Q: The target is an SMI1/KNR4 family protein from Gammaproteobacteria.

Target sequence: MPTDTQILAAIDAAFGDSPRPEHFTHYRHCCECAEHDELLRHRDRETLQHADVGNAGWDPICFCSPEGIAYYFPALARFALAEPVPELDWYGWQMVFHLDYGGAENPFFQHCAPQQRQAVAGLLAHLLETRTGLLEMDADSALRAHGVWAG

Starting minibinder: NKKLQQLKKEYFKVMLKYRMLKYELYDAQDEGDYDEYDEIFDEIVELLTDALDDFEEDLENTDDEEVKEFLEDVIEKIEILRAEFIAKFKDPR

Backbone model:
């Protein structure tokens, strides 16, 4: 059974060379899109914080292009494996939501290369094995997402 | 309050899905794929309508004042959001 460190290493190997897009959202379409784009443009994989994306009521990842998600995915994986803190919900349920969204038609899934899909499937399997108590009612979503990502 | 936390999570899931669909709507608009745009538009309206039906049912079935206050708040927010979404996005240019 892989450790958190081994899972993150596989994610870094699969996504660490993903190009950084100039813009992360359809920033011209609305004030919300533009606000999220501004935030994401002023961060990188190392400086992005859980609090930047962890508010499910105002989640920049919802508007983020597949290229932008691929760029930030090593950071998002770190948040999903981090210990929950009292002020923030466990990020893993948000990530599972994003990975389960749309099944095989998920734009991020379709964007990903085979190695990237395998790394994401590995992360989902790891969450199902090691975060059972945190997943609770989201376990169905995680299992469904794993079925798609593992191919 | 376990029921309240469950309902908050359900509300956040509706809001996440709404935003994910809006990204796809903007994508379809940029590509000029107005058949897809109309399909996504209908899906968003259905999402918000179904959420209202579900939350209104929950409101009818609770005696908890904190839960009632939360449900009344989110029902109002979703009603406003649905009306504003329809008004703004119904006829793309």
């Amino acid at each position: 059974m892989p450790t958190d460190t081994q899972i993150l290493a596989a994610i870094d190997a699969a996504f660490g060379d993903s190009p950084r897009p100039e813009h992360f959202t359809h920033y011209r379409h609305c004030c919300e899109c533009a606000e999220h784009d501004e935030l994401l443009r002023h961060r990188d994989r190392e400086t992005l914080q859980h609090a930047d994306v962890g508010n499910a009521g105002w989640d920049p990842i919802c508007f983020c292009s597949p290229e932008g998600i691929a760029y930030y995915f090593p950071a998002l994986a770190r948040f999903a494996l981090a210990e929950p803190v009292p002020e923030l919900d466990w990020y893993g349920w948000q990530m599972v939501f994003h990975l389960d969204y749309g099944g095989a038609e998920n734009p991020f899934f379709q964007h990903c290369a085979p190695q990237q899909r395998q790394a994401v499937a590995g992360l989902l399997a790891h969450l199902l094995e090691t975060r059972t108590g945190l997943l609770e009612m989201d376990a169905d979503s995680a299992l469904r997402a794993h079925g798609v990502w593992a191919g | 309050n376990k029921k309240l936390q469950q309902l908050k999570k359900e509300y956040f899931k509706v809001m996440l899905k709404y935003r994910m669909l809006k990204y796809e709507l903007y994508d379809a608009q940029d590509e000029g794929d107005y058949d897809e745009y109309d399909e996504i538009f209908d899906e968003i309206v259905e999402l918000l309508t179904d959420a209202l039906d579900d939350f209104e049912e929950d409101l009818e079935n609770t005696d908890d004042e904190e839960v009632k206050e939360f449900l009344e708040d989110v029902i109002e927010k979703i009603e406003i959001l649905r009306a504003e979404f329809i008004a703004k996005f119904k006829d793309p240019r």

A: Every structure and outcome here comes from computational prediction, not from measurement.

Q: In the first round, does E24->D + Y26->R cost the binder anything?

A: Yes, predicted binding drops, so the start remains the running best. Binder Y26 lies against target H26, H29, C30 and C33, while arginine reaches only H29. The shorter D24 keeps its hydrogen bond to target Y101 but loses the packing there. Either edit could be responsible.

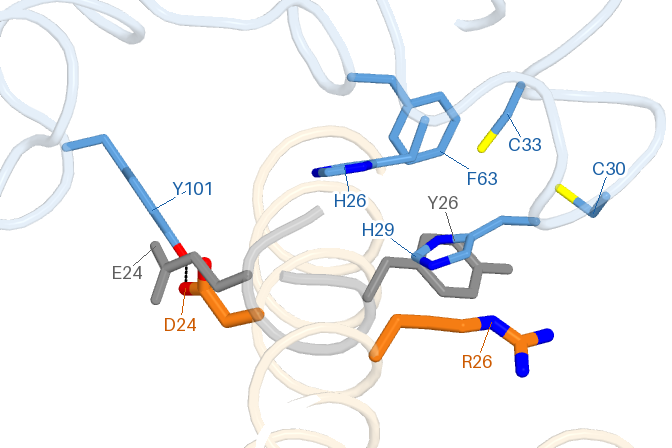
E24->D + Y26->R near target H26, H29, C30, C33 and Y101, with old side chains gray, new ones orange and target residues blue. The close-ups each come from a single predicted structure, whose polar contacts are dashed; the discussion ignores those that don't recur across predictions.

Q: Does L16->F undermine what the running best does well?

A: Yes, modelled binding is far worse. Leucine nestles among target A56, D59, C62, W93 and F97. Phenylalanine meets target C62, F97 and H98 in a shifted pose, suggesting the ring is too bulky for leucine's place.

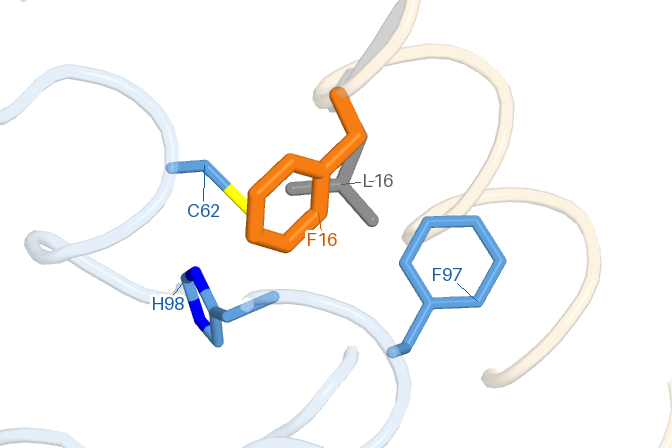
L16->F near target C62, F97 and H98, with the old binder laid onto the new pose.

Q: Quick sanity check on Y23->F: gain, loss, or wash?

A: A predicted wash, so tyrosine stays. Without its hydroxyl, the ring still touches target H26 and F63 but leaves C64 and S65, apparently at little cost.

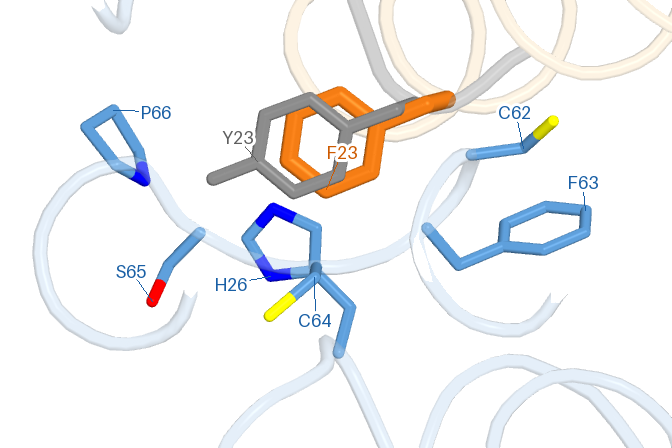
Y23->F beside target H26, F63, C64 and S65.

Q: Is R19->Q favourable or unfavourable for binding?

A: Favourable in the prediction, and it joins the running best. Arginine's salt bridge to target E32 gives way to hydrogen bonds from glutamine to the backbone of target A56 and D59, while binder K22 takes over pairing with E32. The amide probably suits this exposed backbone, and the target's charge still has a partner.

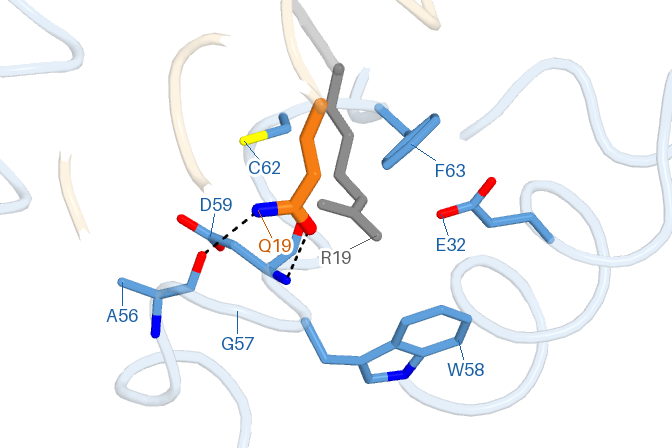
R19->Q among target E32, A56, D59, C62 and F63.

Q: Does Y26->W cost us any binding?

A: No, computed binding holds, though the edit is not kept. Tryptophan retains target H29, C30 and C33 and adds H26, while giving up F63 and a hydrogen bond to E32. This patch seems to accept either aromatic ring.

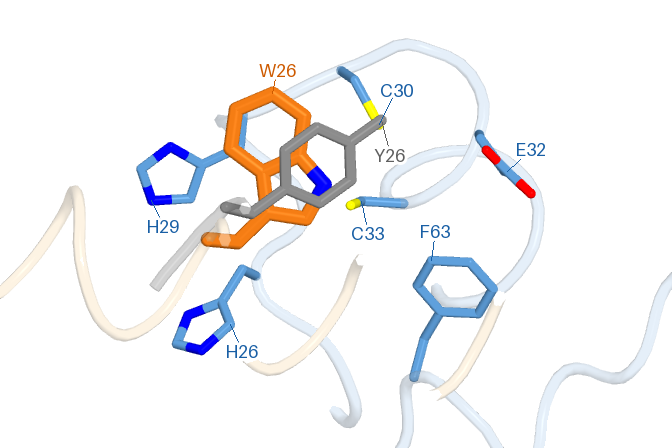
Y26->W with target H26, H29, C30, E32, C33 and F63.

Q: Does F12->L undermine the running best?

A: No, it is predicted to keep pace, and F12 stays. Leucine touches target A56 and W93 just as phenylalanine does, so an aromatic ring looks unnecessary here.

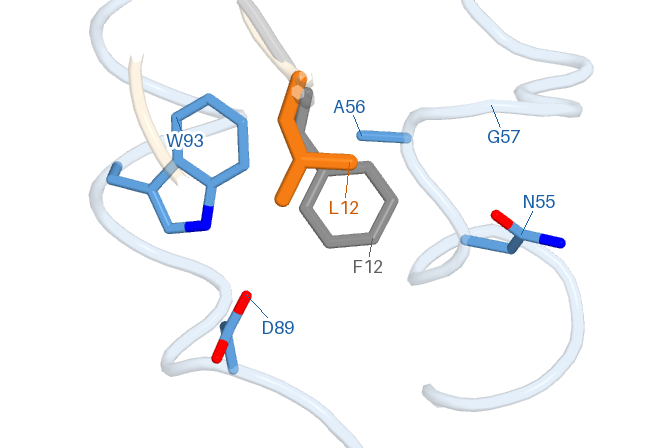
F12->L near target A56 and W93.

Q: Is K17->L a gain, a loss, or a wash?

A: A wash in the modelling, and it is not adopted. Lysine only grazes target F97, and leucine's new contact with target Y101 brings no evident benefit.

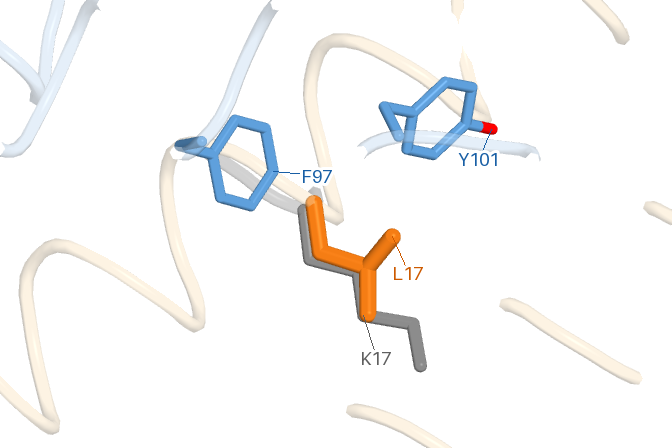
K17->L beside target F97 and Y101.

Q: State whether Q19->R + Y23->K is favourable or unfavourable.

A: Neither; predicted binding looks unchanged, and the running best stands. Binder R19 regains its salt bridge to target E32 and bonds to the backbone of G57 instead of A56 and D59. Binder K23 keeps target F63 but loses H26. Since glutamine beats arginine as a lone edit, lysine may be offsetting the reversal, though its contacts do not show how.

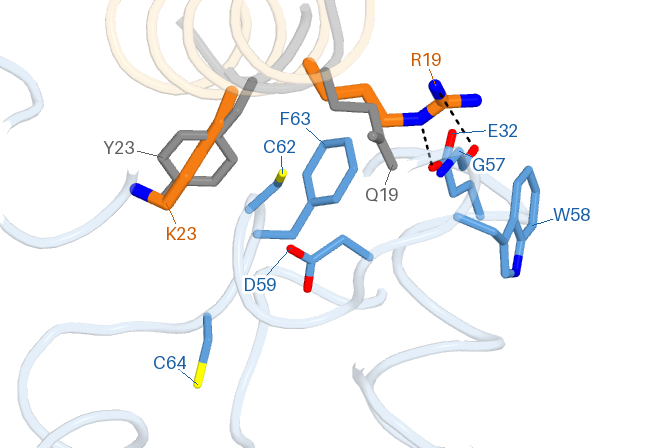
Q19->R + Y23->K near target E32, G57, C62 and F63.

Q: Does K9->V + Y23->R cost us anything?

A: No, it gains predicted binding, and both edits enter the running best. Binder R23 trades contact with target H26 for hydrogen bonds to the backbone of C62, F63 and C64, a natural role for arginine's donor-rich tip. Binder V9 rests against target W93 and D138 without lysine's salt bridge, and binder K2 gains a salt bridge to target E136. Neither edit can be credited alone.

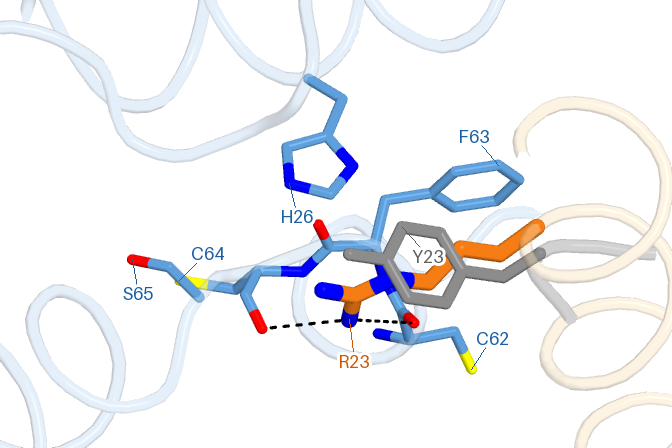
Y23->R with target H26, C62, F63 and C64.

Q: Does V9->N + L16->I undermine that new running best?

A: No, it keeps pace in the prediction without replacing it. Asparagine stays on target W93 and hydrogen-bonds to D138. Isoleucine preserves leucine's contacts except target C62, consistent with a site that takes aliphatic side chains of this size.

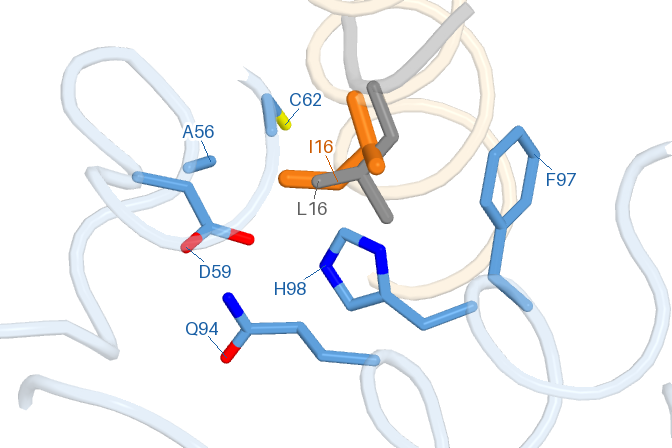
L16->I among target A56, D59, C62, Q94 and F97.

Q: Quick check on L16->Y + Y26->W: gain, loss, or wash?

A: A large predicted loss, so both are dropped. Binder Y16 leaves target A56, D59 and Q94 for H98 and Y101, while binder W26 holds only target C30. The phenylalanine round points to the ring at position 16 as the likelier cause, although tryptophan, harmless earlier, may contribute in this setting.

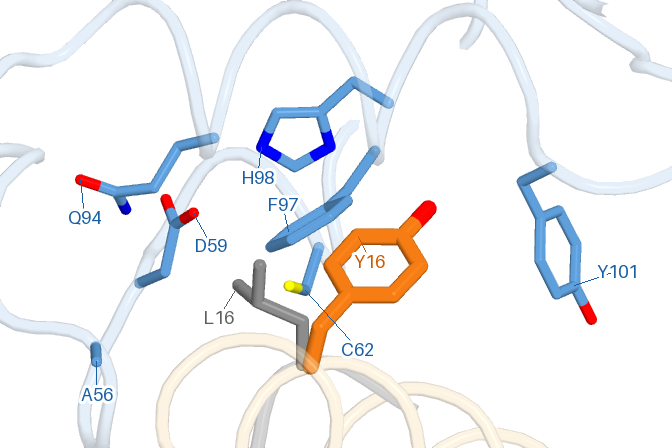
L16->Y near target A56, D59, Q94, F97, H98 and Y101.

Q: Is V9->W + K13->M favourable or unfavourable?

A: Neither; it computes as neutral and is not carried forward. Methionine touches target W93 but gives up lysine's salt bridge to D138 and hydrogen bond to S141. Tryptophan adds contact with target M137 and a hydrogen bond to D138, which may compensate.

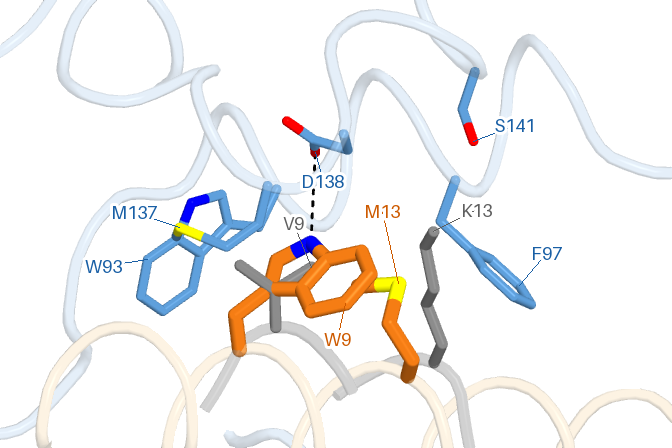
V9->W + K13->M beside target W93, M137, D138 and S141.

Q: Is there any binding cost to D30->E?

A: None is predicted, and D30 remains. The longer glutamate still touches target H29 but loses the hydrogen bond, suggesting that bond matters little.

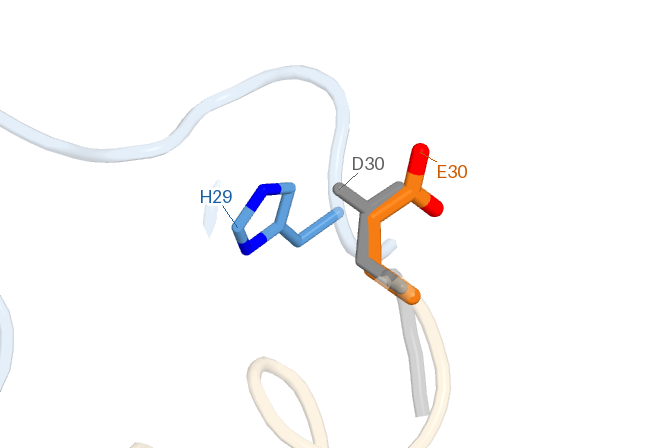
D30->E next to target H29.

Q: Does F12->V + L21->F undermine what already works?

A: No, modelled binding stays level, and the running best is unchanged. Valine keeps target A56 and W93 while losing Q94. Binder position 21 only brushes target Y101 with either side chain.

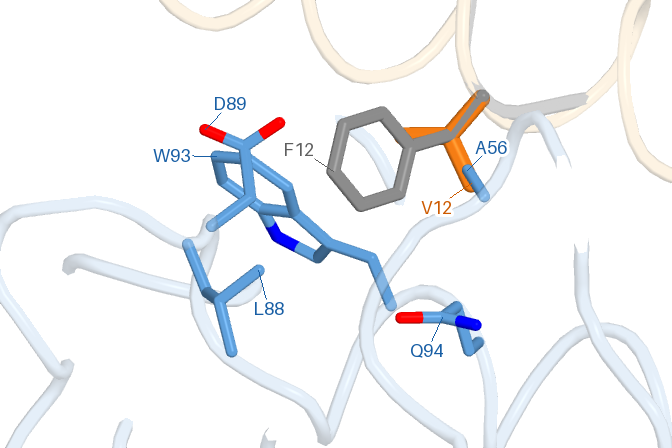
F12->V near target A56, W93 and Q94.

Q: And F12->Q + R23->K: gain, loss, or wash?

A: A computed wash, with neither edit kept. Glutamine retains target A56 and swaps W93 and Q94 for a hydrogen bond to D89. Lysine stays against target F63 without arginine's backbone hydrogen bonds, so those look dispensable, at least in this pairing.

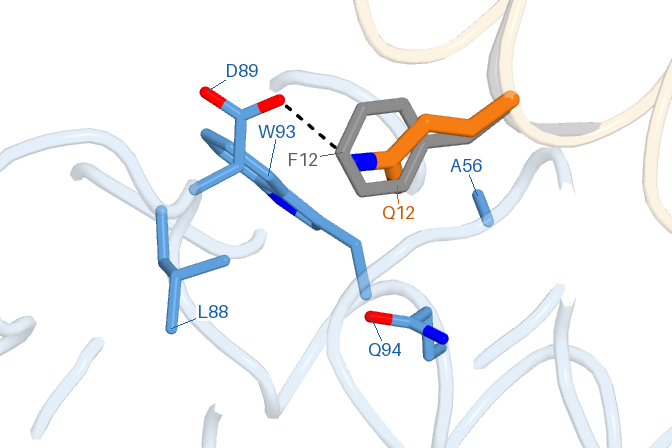
F12->Q with target A56, D89, W93 and Q94.

Q: State whether L16->T is favourable or unfavourable.

A: Unfavourable for predicted binding, so leucine stays. Threonine reaches only target F97, losing A56, D59, C62 and Q94. It is probably too small and polar to fill the site.

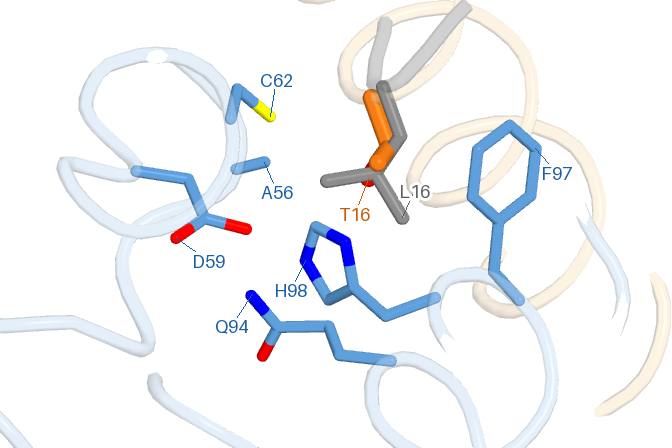
L16->T among target A56, D59, C62, Q94 and F97.

Q: Which design comes out best overall?

A: The one carrying K9->V + R19->Q + Y23->R, which is predicted to bind far better than the start, with a confidently modelled interface.

Its sequence: NKKLQQLKVEYFKVMLKYQMLKRELYDAQDEGDYDEYDEIFDEIVELLTDALDDFEEDLENTDDEEVKEFLEDVIEKIEILRAEFIAKFKDPR

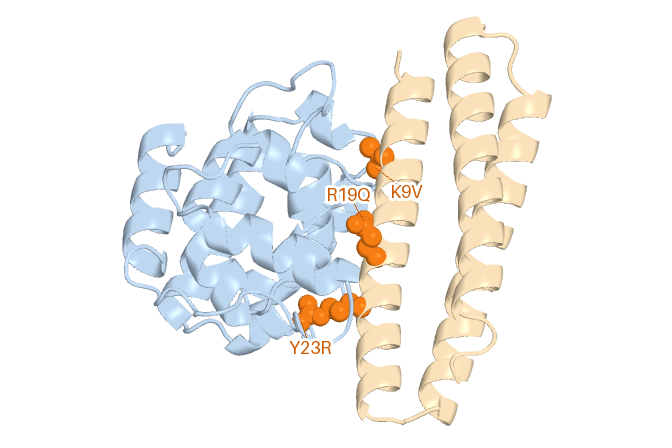
The whole final complex, with the target pale blue, the binder pale orange and the side chains from K9->V + R19->Q + Y23->R as orange spheres.

Q: What does this target want from a binder?

A: The predictions favour an interface along the binder's first helix, centred on a medium-sized aliphatic side chain at position 16, facing target A56, D59, C62, Q94 and F97. Leucine fits, and isoleucine is tolerated in a paired edit.

At binder position 19, they prefer glutamine bonding to the target backbone, with binder K22 pairing with target E32. Arginine at binder position 23, against the backbone of target C62 to C64, helps in company with valine at 9, though lysine also appears acceptable at 23. An aromatic residue at binder position 26 suits the patch around target C30 and C33.

Binder positions 9 and 12 accept varied chemistry, and the variants edited at 13, 17, 21 and 30 come out level. The predictions argue against aromatic rings or threonine at position 16, and against combining E24->D + Y26->R.